# Side-chain substitutions in a minibinder against a transposase family protein

The binder covered a surface of helices and loops on a transposase family protein, where tyrosines and aliphatic side chains lay among charged residues. The starting design was a helical minibinder of 88 residues. All structures and binding effects described here are computational predictions, not experimental findings.

Target sequence: MINNVERIKKLKEENYQKIFGIKKNTFDKMLKLLNESYRIEHLRGGHPPKLSVLDRLVIMLSYYRDYRTMENIAFEYGVAKSTICECVKWVENILIKSEEFSLPKKGNLSGTLR

Starting binder sequence: NELKKMRDEVIEYYRELKEEMELSEKAKKLIDEAIELIKKGDKEKYLEVVREIIKEERDNPELFEQIIIAKLSGGRYMEELKEEEEKQ

A model of the two together, with the target as the first chain:
Amino acid sequence: MINNVERIKKLKEENYQKIFGIKKNTFDKMLKLLNESYRIEHLRGGHPPKLSVLDRLVIMLSYYRDYRTMENIAFEYGVAKSTICECVKWVENILIKSEEFSLPKKGNLSGTLR
Amino acid sequence: NELKKMRDEVIEYYRELKEEMELSEKAKKLIDEAIELIKKGDKEKYLEVVREIIKEERDNPELFEQIIIAKLSGGRYMEELKEEEEKQ
Repeated sequence: MINNVERIKKLKEENYQKIFGIKKNTFDKMLKLLNESYRIEHLRGGHPPKLSVLDRLVIMLSYYRDYRTMENIAFEYGVAKSTICECVKWVENILIKSEEFSLPKKGNLSGTLR
Repeated sequence: NELKKMRDEVIEYYRELKEEMELSEKAKKLIDEAIELIKKGDKEKYLEVVREIIKEERDNPELFEQIIIAKLSGGRYMEELKEEEEKQ
């Protein structure tokens, strides 16, 4: 199974753009938002998910950046294709709804991602 | 009309990227192609063209962060367009 926690621990800040295509600050903001949304959804606990919040973010970035098929990603992570599809939709919905990552209002392009 | 509003917002965002970012002429042409594909509703070609923009500007870190938002919004528009067409 892929271990994104260990991969992130070893990744120097300067290499985030090469690996993920985004700066570490942007990556961390996305992850923080996704973790908060997950926490709210699972306030009463439960079984650990097969795909962590970190896994889901990495999957979404890979899907958009590398244009891999959902089937290919599902094979890599050892999950069903539908799990990858739900993962990508989950990440997209949260990011799109956040003011931090929404399309900017007219004339305010740079303010959304910073 | 909500769907048209989504489309127009994505198109305007790509136009702003083209005007405000330092991009190669090839990247600017690819953005124009992405806009036309959004208008046509061709999701697969749209995603291919956005990949080409990313490849062309791979050494431009400010672009990928901006283009990921555009790609998410365009992808969302295309999915909602597909769902609306399936209802008809």

Each mutant was built on the running best, initially the starting design, and compared with it.

## 1. K71E

Binder Lys71, in helix 4, lay against target Tyr64. K71E was predicted to be harmless and was not kept. The glutamate hydrogen-bonded to Tyr64 but sat near target Glu92, so repulsion may have offset the new bond.

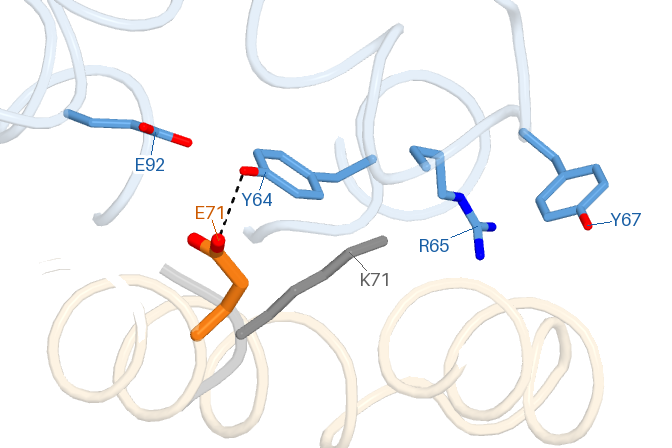
K71E near target Tyr64 and Glu92, with the old side chain gray, the new one orange and target residues blue. Each close-up shows one of several predicted models, with close polar atoms joined by dashes; a bond that most other predictions lack is treated as absent in the text.

## 2. Y13S, K45G, Q66N

Binder Tyr13 (helix 1) rested on target Leu103, Pro104 and Leu109; Lys45 (helix 3) had no stable partner, and Gln66 (helix 4) grazed the target around Leu109. The mutant matched the running best in silico without replacing it. Ser13 retained only Leu103, while Asn66 met Leu109 and hydrogen-bonded to the target Ser110 backbone, possibly compensating.

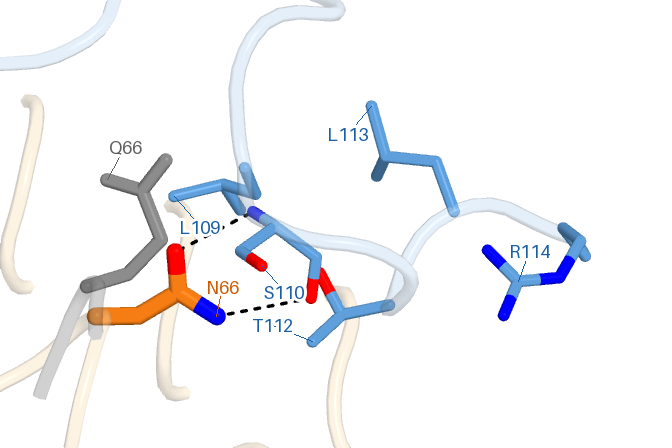
Q66N near target Leu109, Ser110 and Leu113.

## 3. V50K, E65K, Q66N

Binder Val50 (helix 3) made no lasting contact, and Gln66 only a slight one. Glu65 (helix 4) lay on target Ile22 and hydrogen-bonded to Thr26 and the Lys23 backbone. The combination was predicted to be very harmful and was discarded. No reliable binding mode emerged. Q66N had been tolerated in mutant 2, implicating the lysines; Lys65 may have been repelled by target Lys23.

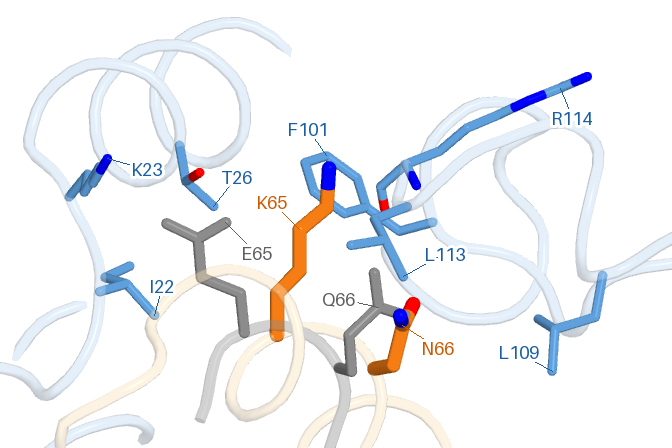
E65K and Q66N near target Lys23, Thr26 and Leu109.

## 4. R51M, E65I, K71I

Binder Arg51 (helix 3) contacted target Tyr67, Glu65 bonded to target Lys23 and Thr26, and Lys71 touched target Tyr64. These substitutions were predicted to be harmless together and were not adopted. Met51 and Ile71 both met Tyr64, and Ile65 lay against target Thr26 and Phe101. Nonpolar packing perhaps made up for the lost hydrogen bonds.

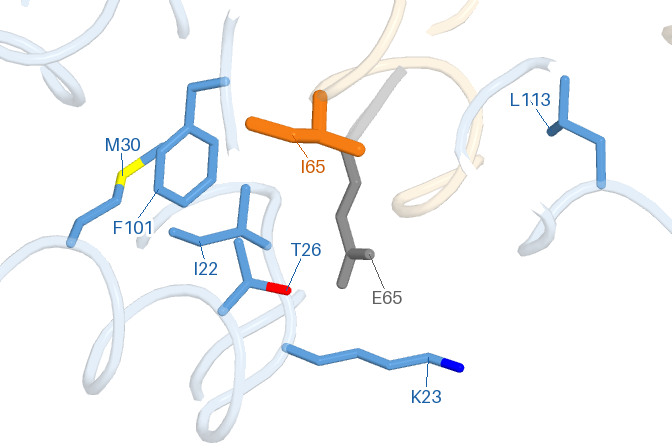
E65I near target Thr26 and Phe101.

## 5. E65Q

E65Q removed the charge from binder Glu65, which bonded to target Lys23 and Thr26. Performance in silico was essentially unchanged, and glutamate stayed. Glutamine preserved the bond to the Lys23 backbone but lost that to Thr26, suggesting that neither this second bond nor the charge was essential.

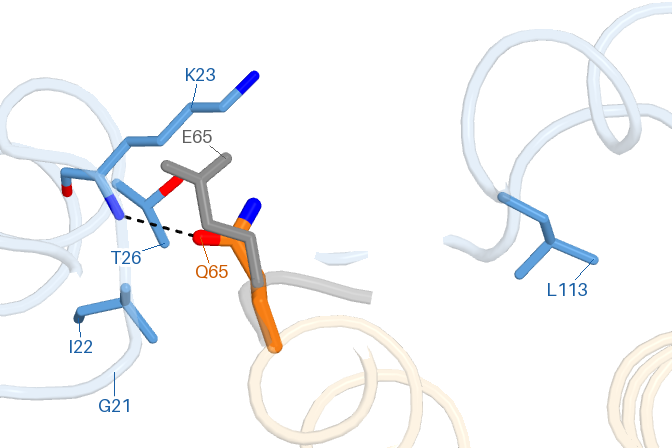
E65Q near target Ile22, Lys23 and Thr26.

## 6. L47M

Binder Leu47, in helix 3, had no persistent contact with the target. L47M was predicted to be harmless and was set aside. Methionine likewise found no partner, which probably explains the lack of effect.

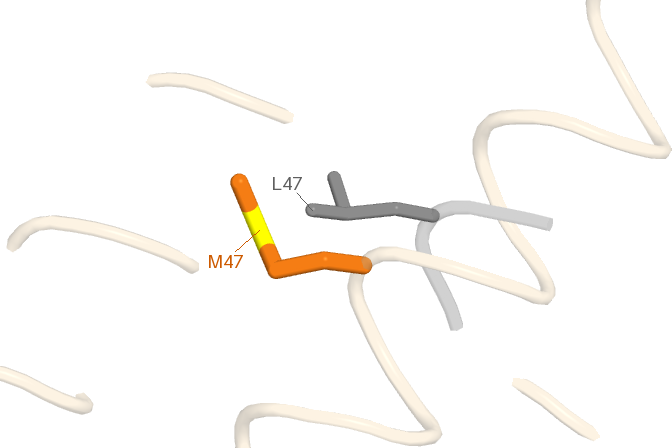
L47M, with no target residue close enough to be drawn.

## 7. L47K

L47K placed a positive charge at the same unengaged binder position. The mutant outperformed the running best in silico and replaced it. Lys47 formed a salt bridge with target Glu92. Since methionine had made no difference, the benefit probably came from charge pairing.

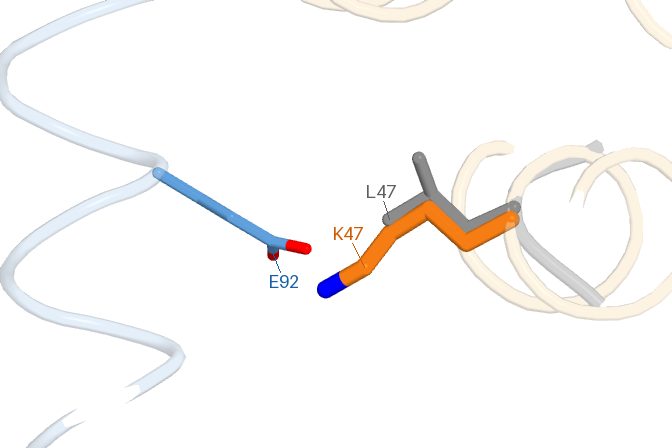
L47K near target Glu92, with the old binder laid onto the new pose.

## 8. L17V, R58E, A70G

Binder Leu17 (helix 1) rested on target Leu109, Arg58 (loop) had no steady partner, and Ala70 (helix 4) brushed target Leu103. This mutant underperformed in silico and was dropped. Val17 only grazed Leu109, and neither Glu58 nor Gly70 engaged the target. The binder shifted, parting its Arg51 from target Tyr63, Tyr64 and Arg68. Reduced packing or a glycine-weakened helix may have been responsible.

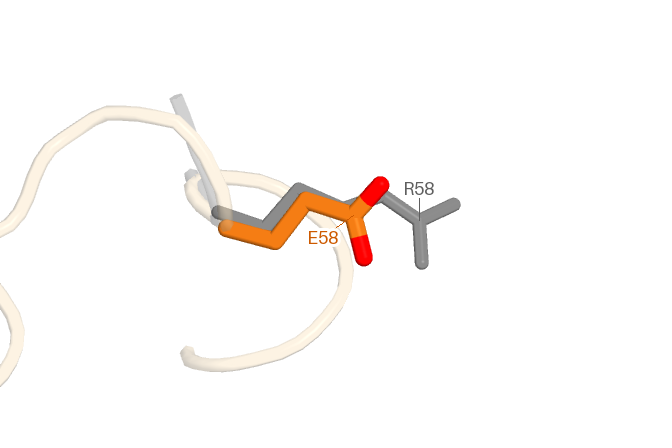
R58E, with the old binder laid onto the new pose and no target residue near enough to draw.

## 9. K45S, Q66S, S73I

Binder Lys45 was unengaged, while Gln66 and Ser73 in helix 4 touched target Leu109 and Leu103, respectively. The set was predicted to be harmless and was not retained. Ser45 remained free, Ser66 hydrogen-bonded to the Leu109 backbone, and Ile73 still met Leu103. These positions appeared permissive.

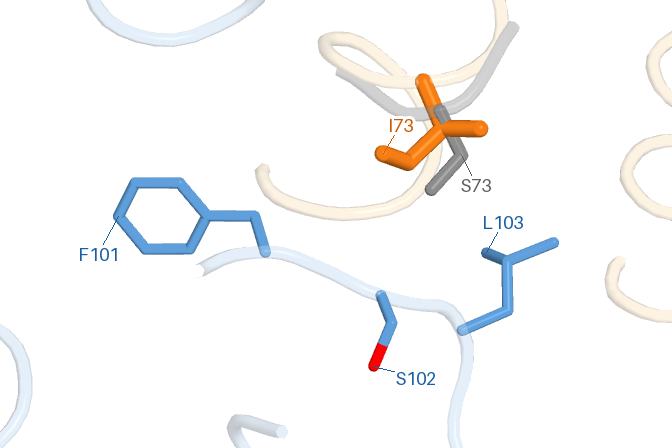
S73I near target Phe101, Ser102 and Leu103.

## 10. E9F, F64L, E65S

Binder Glu9 (helix 1) skimmed target Leu103. Phe64 (helix 4) nestled among target Gly21, Ile22, Leu61, Tyr64 and Arg65, and Glu65 bonded to target Lys23 and Thr26. The mutant underperformed severely in silico and was rejected. It had no dependable docking position. Shrinking adjacent interface residues was a plausible cause, although E9F could also have contributed.

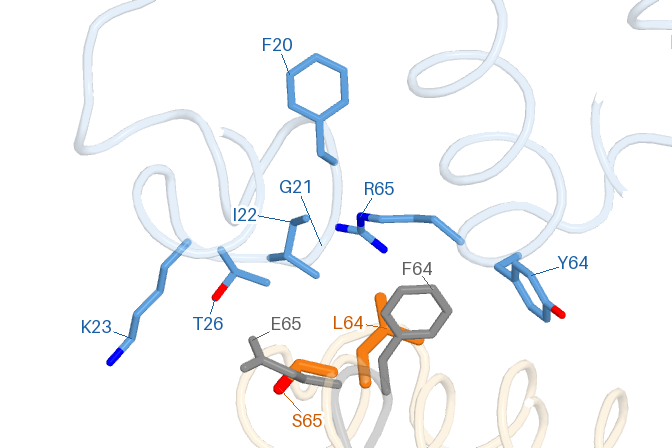
F64L and E65S near target Ile22, Lys23, Thr26 and Tyr64.

## 11. F64I

F64I alone replaced the binder ring seated between target Ile22, Leu61 and Tyr64. It was predicted to be harmful, so phenylalanine stayed. Of the ring's partners, isoleucine kept only target Gly21; the binder moved, and its Arg51 and Ile54 lost target Tyr64. The site apparently required a large, flat side chain as well as hydrophobicity.

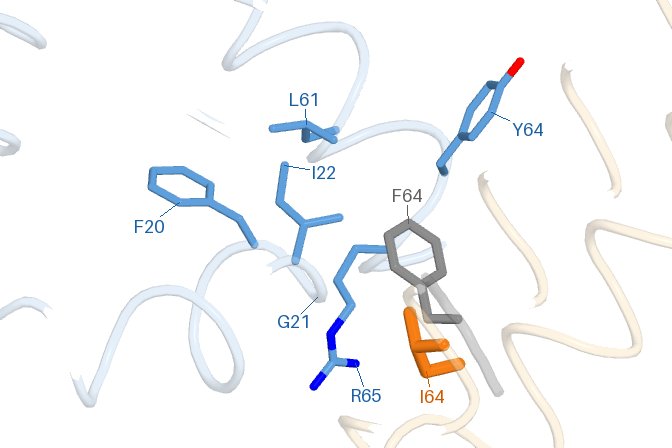
F64I near target Gly21, Ile22, Leu61 and Tyr64.

## 12. I54M, K71M, G75A

Binder Ile54 (helix 3) and Lys71 both lay on target Tyr64, with Lys71 now also paired with target Glu92. Gly75 (helix 4) scarcely reached target Ile96. The mutant outperformed the running best by a wide margin in silico and succeeded it. Both methionines contacted Tyr64, Met54 extended to target Arg65, and Ala75 settled on Ile96. Binder Glu48 and Glu52 also engaged target Tyr67. Fuller packing and alanine's helix preference probably helped, but no substitution was tested alone.

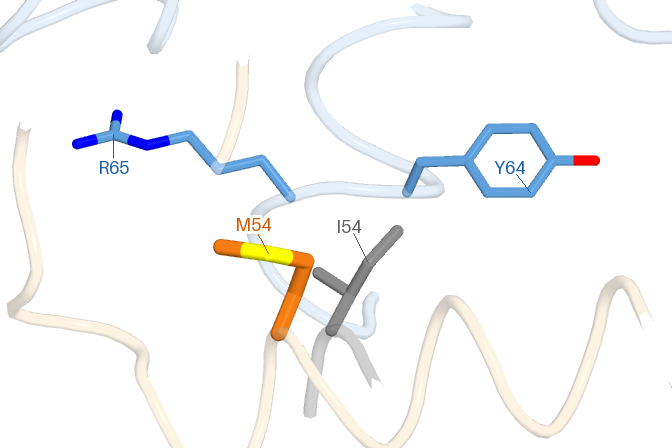
I54M near target Tyr64 and Arg65.

## 13. R51Q, E52N, E65A

Binder Arg51 now lay along target Tyr63, Tyr64 and Tyr67 and hydrogen-bonded to the Tyr63 and Arg68 backbones. Glu52 (helix 3) touched Tyr67, and Glu65 bonded to target Gly21, Lys23 and Thr26. Predicted to be strongly harmful, the set was abandoned. Gln51 kept only Tyr67, Asn52 disengaged, and Ala65 touched only target Leu113. Losing hydrogen bonds at both sites, without the packing seen in mutant 4, likely explained the decline.

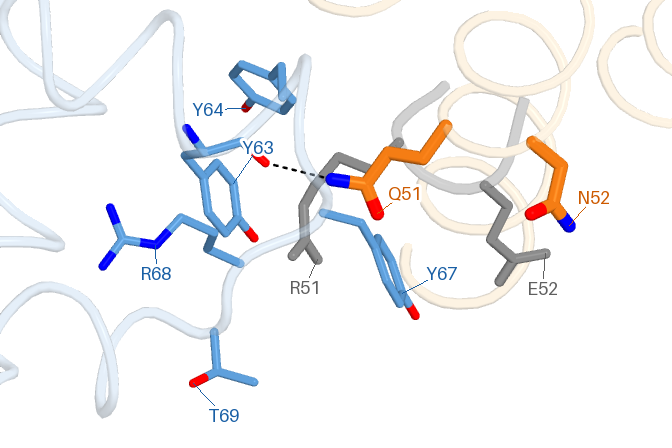
R51Q and E52N near target Tyr63, Tyr64, Tyr67 and Arg68.

## 14. V10F, E12Q, K55I

In binder helix 1, Val10 touched target Leu103 and Glu12 was free; Lys55 (helix 3) lay on target Tyr67. The mutant underperformed in silico and was not kept. The substituted positions retained their partners, but binder Glu48 and Glu52 lost Tyr67, and Lys47 lost target Tyr64. Helix 3 may have been disturbed, though the contacts did not identify the responsible substitution.

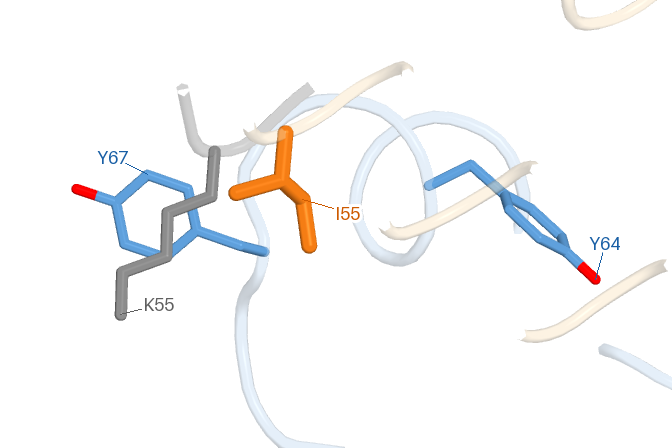
K55I near target Tyr64 and Tyr67.

## 15. M71P

Binder Met71 rested on target Tyr64 from the middle of helix 4. M71P was predicted to be highly harmful, and methionine remained. Proline hardly reached Tyr64, and several helix 3 contacts disappeared. Because glutamate and isoleucine had been tolerated here, distortion of the helix by proline, which lacks a backbone NH, was the likely cause.

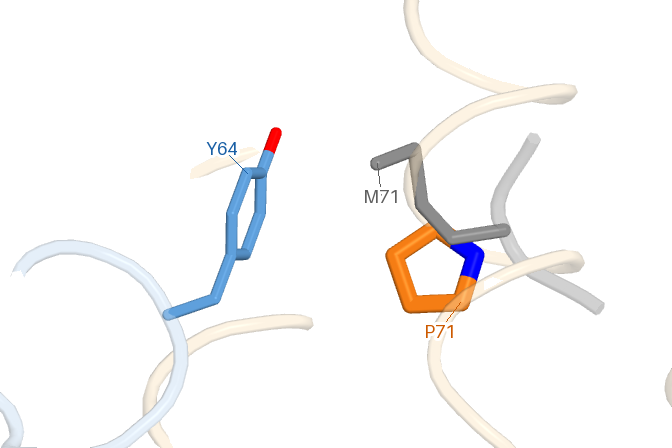
M71P near target Tyr64.

## 16. P61A, E62G, R76H

In the binder loop preceding helix 4, Pro61 made a backbone hydrogen bond to target Gln17, which Glu62 grazed. Arg76 (helix 4) lay on target Ile96. The substitutions were predicted to be helpful, and the mutant became the running best. Ala61 lost Gln17 and Gly62 stayed marginal, but His76 hydrogen-bonded to the Ile96 backbone and reached target Ser102. Either this fit or a more flexible loop could have accounted for the gain.

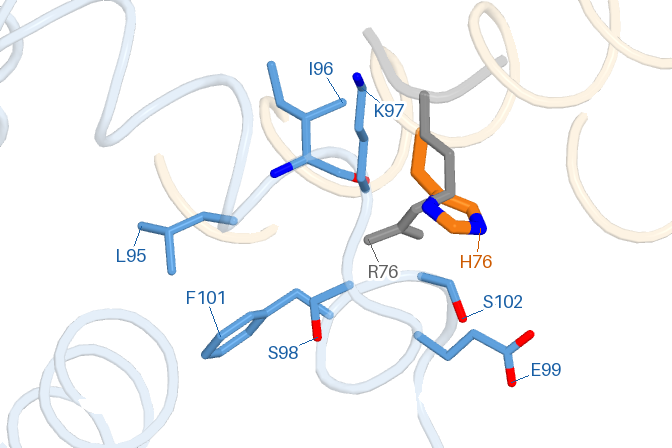
R76H near target Ile96 and Ser102.

## 17. Y46F, A75E, H76R

Binder Tyr46 (helix 3) was unengaged, Ala75 sat on target Ile96, and His76 bonded to that residue's backbone. In silico, the mutant underperformed sharply and was discarded. Phe46 remained free, Glu75 lost Ile96 and approached target Glu92, and Arg76 bonded to target Ser102 instead. Arginine had been accommodated in mutant 12, so lost packing and repulsion at Glu75 were the likelier main cause.

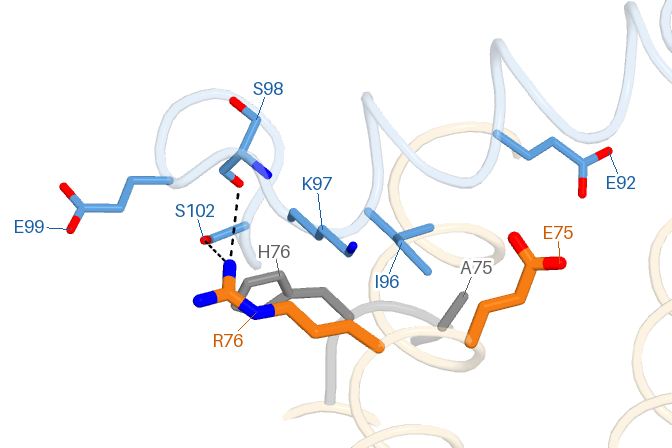
A75E and H76R near target Glu92, Ile96 and Ser102.

## Overall best design

Mutant 16 was the best overall, carrying L47K, I54M, P61A, E62G, K71M, G75A and R76H. It far outperformed the starting design in silico, and its interface was modelled with confidence.

Final binder sequence: NELKKMRDEVIEYYRELKEEMELSEKAKKLIDEAIELIKKGDKEKYKEVVREIMKEERDNAGLFEQIIIAMLSGAHYMEELKEEEEKQ

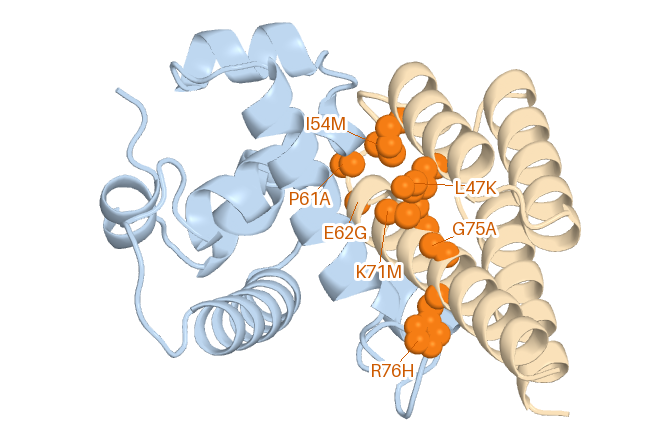
The final complex, with the target pale blue, the binder pale orange and side chains that differ from the start as orange spheres.

## What the predictions favor

Binder helices 3 and 4 carried most of the modelled interface. The clearest preferences, from single substitutions, were for an aromatic ring at binder position 64, beside target Ile22 and Leu61, and a positive charge at 47, opposite target Glu92.

Combined substitutions favored methionines at binder positions 54 and 71 against target Arg65 and Tyr64, with alanine at 75 and histidine at 76 against target Ile96, next to the unvaried binder Leu72. Positions 51 and 65 suited side chains able to hydrogen-bond or pack, such as arginine along the target's tyrosines and glutamate or glutamine beside target Lys23.

The predictions argued against proline within helix 4 and smaller aliphatic residues at 64. Less certainly, they disfavored lysine or very short side chains at 65, and an acid at 75 facing target Glu92.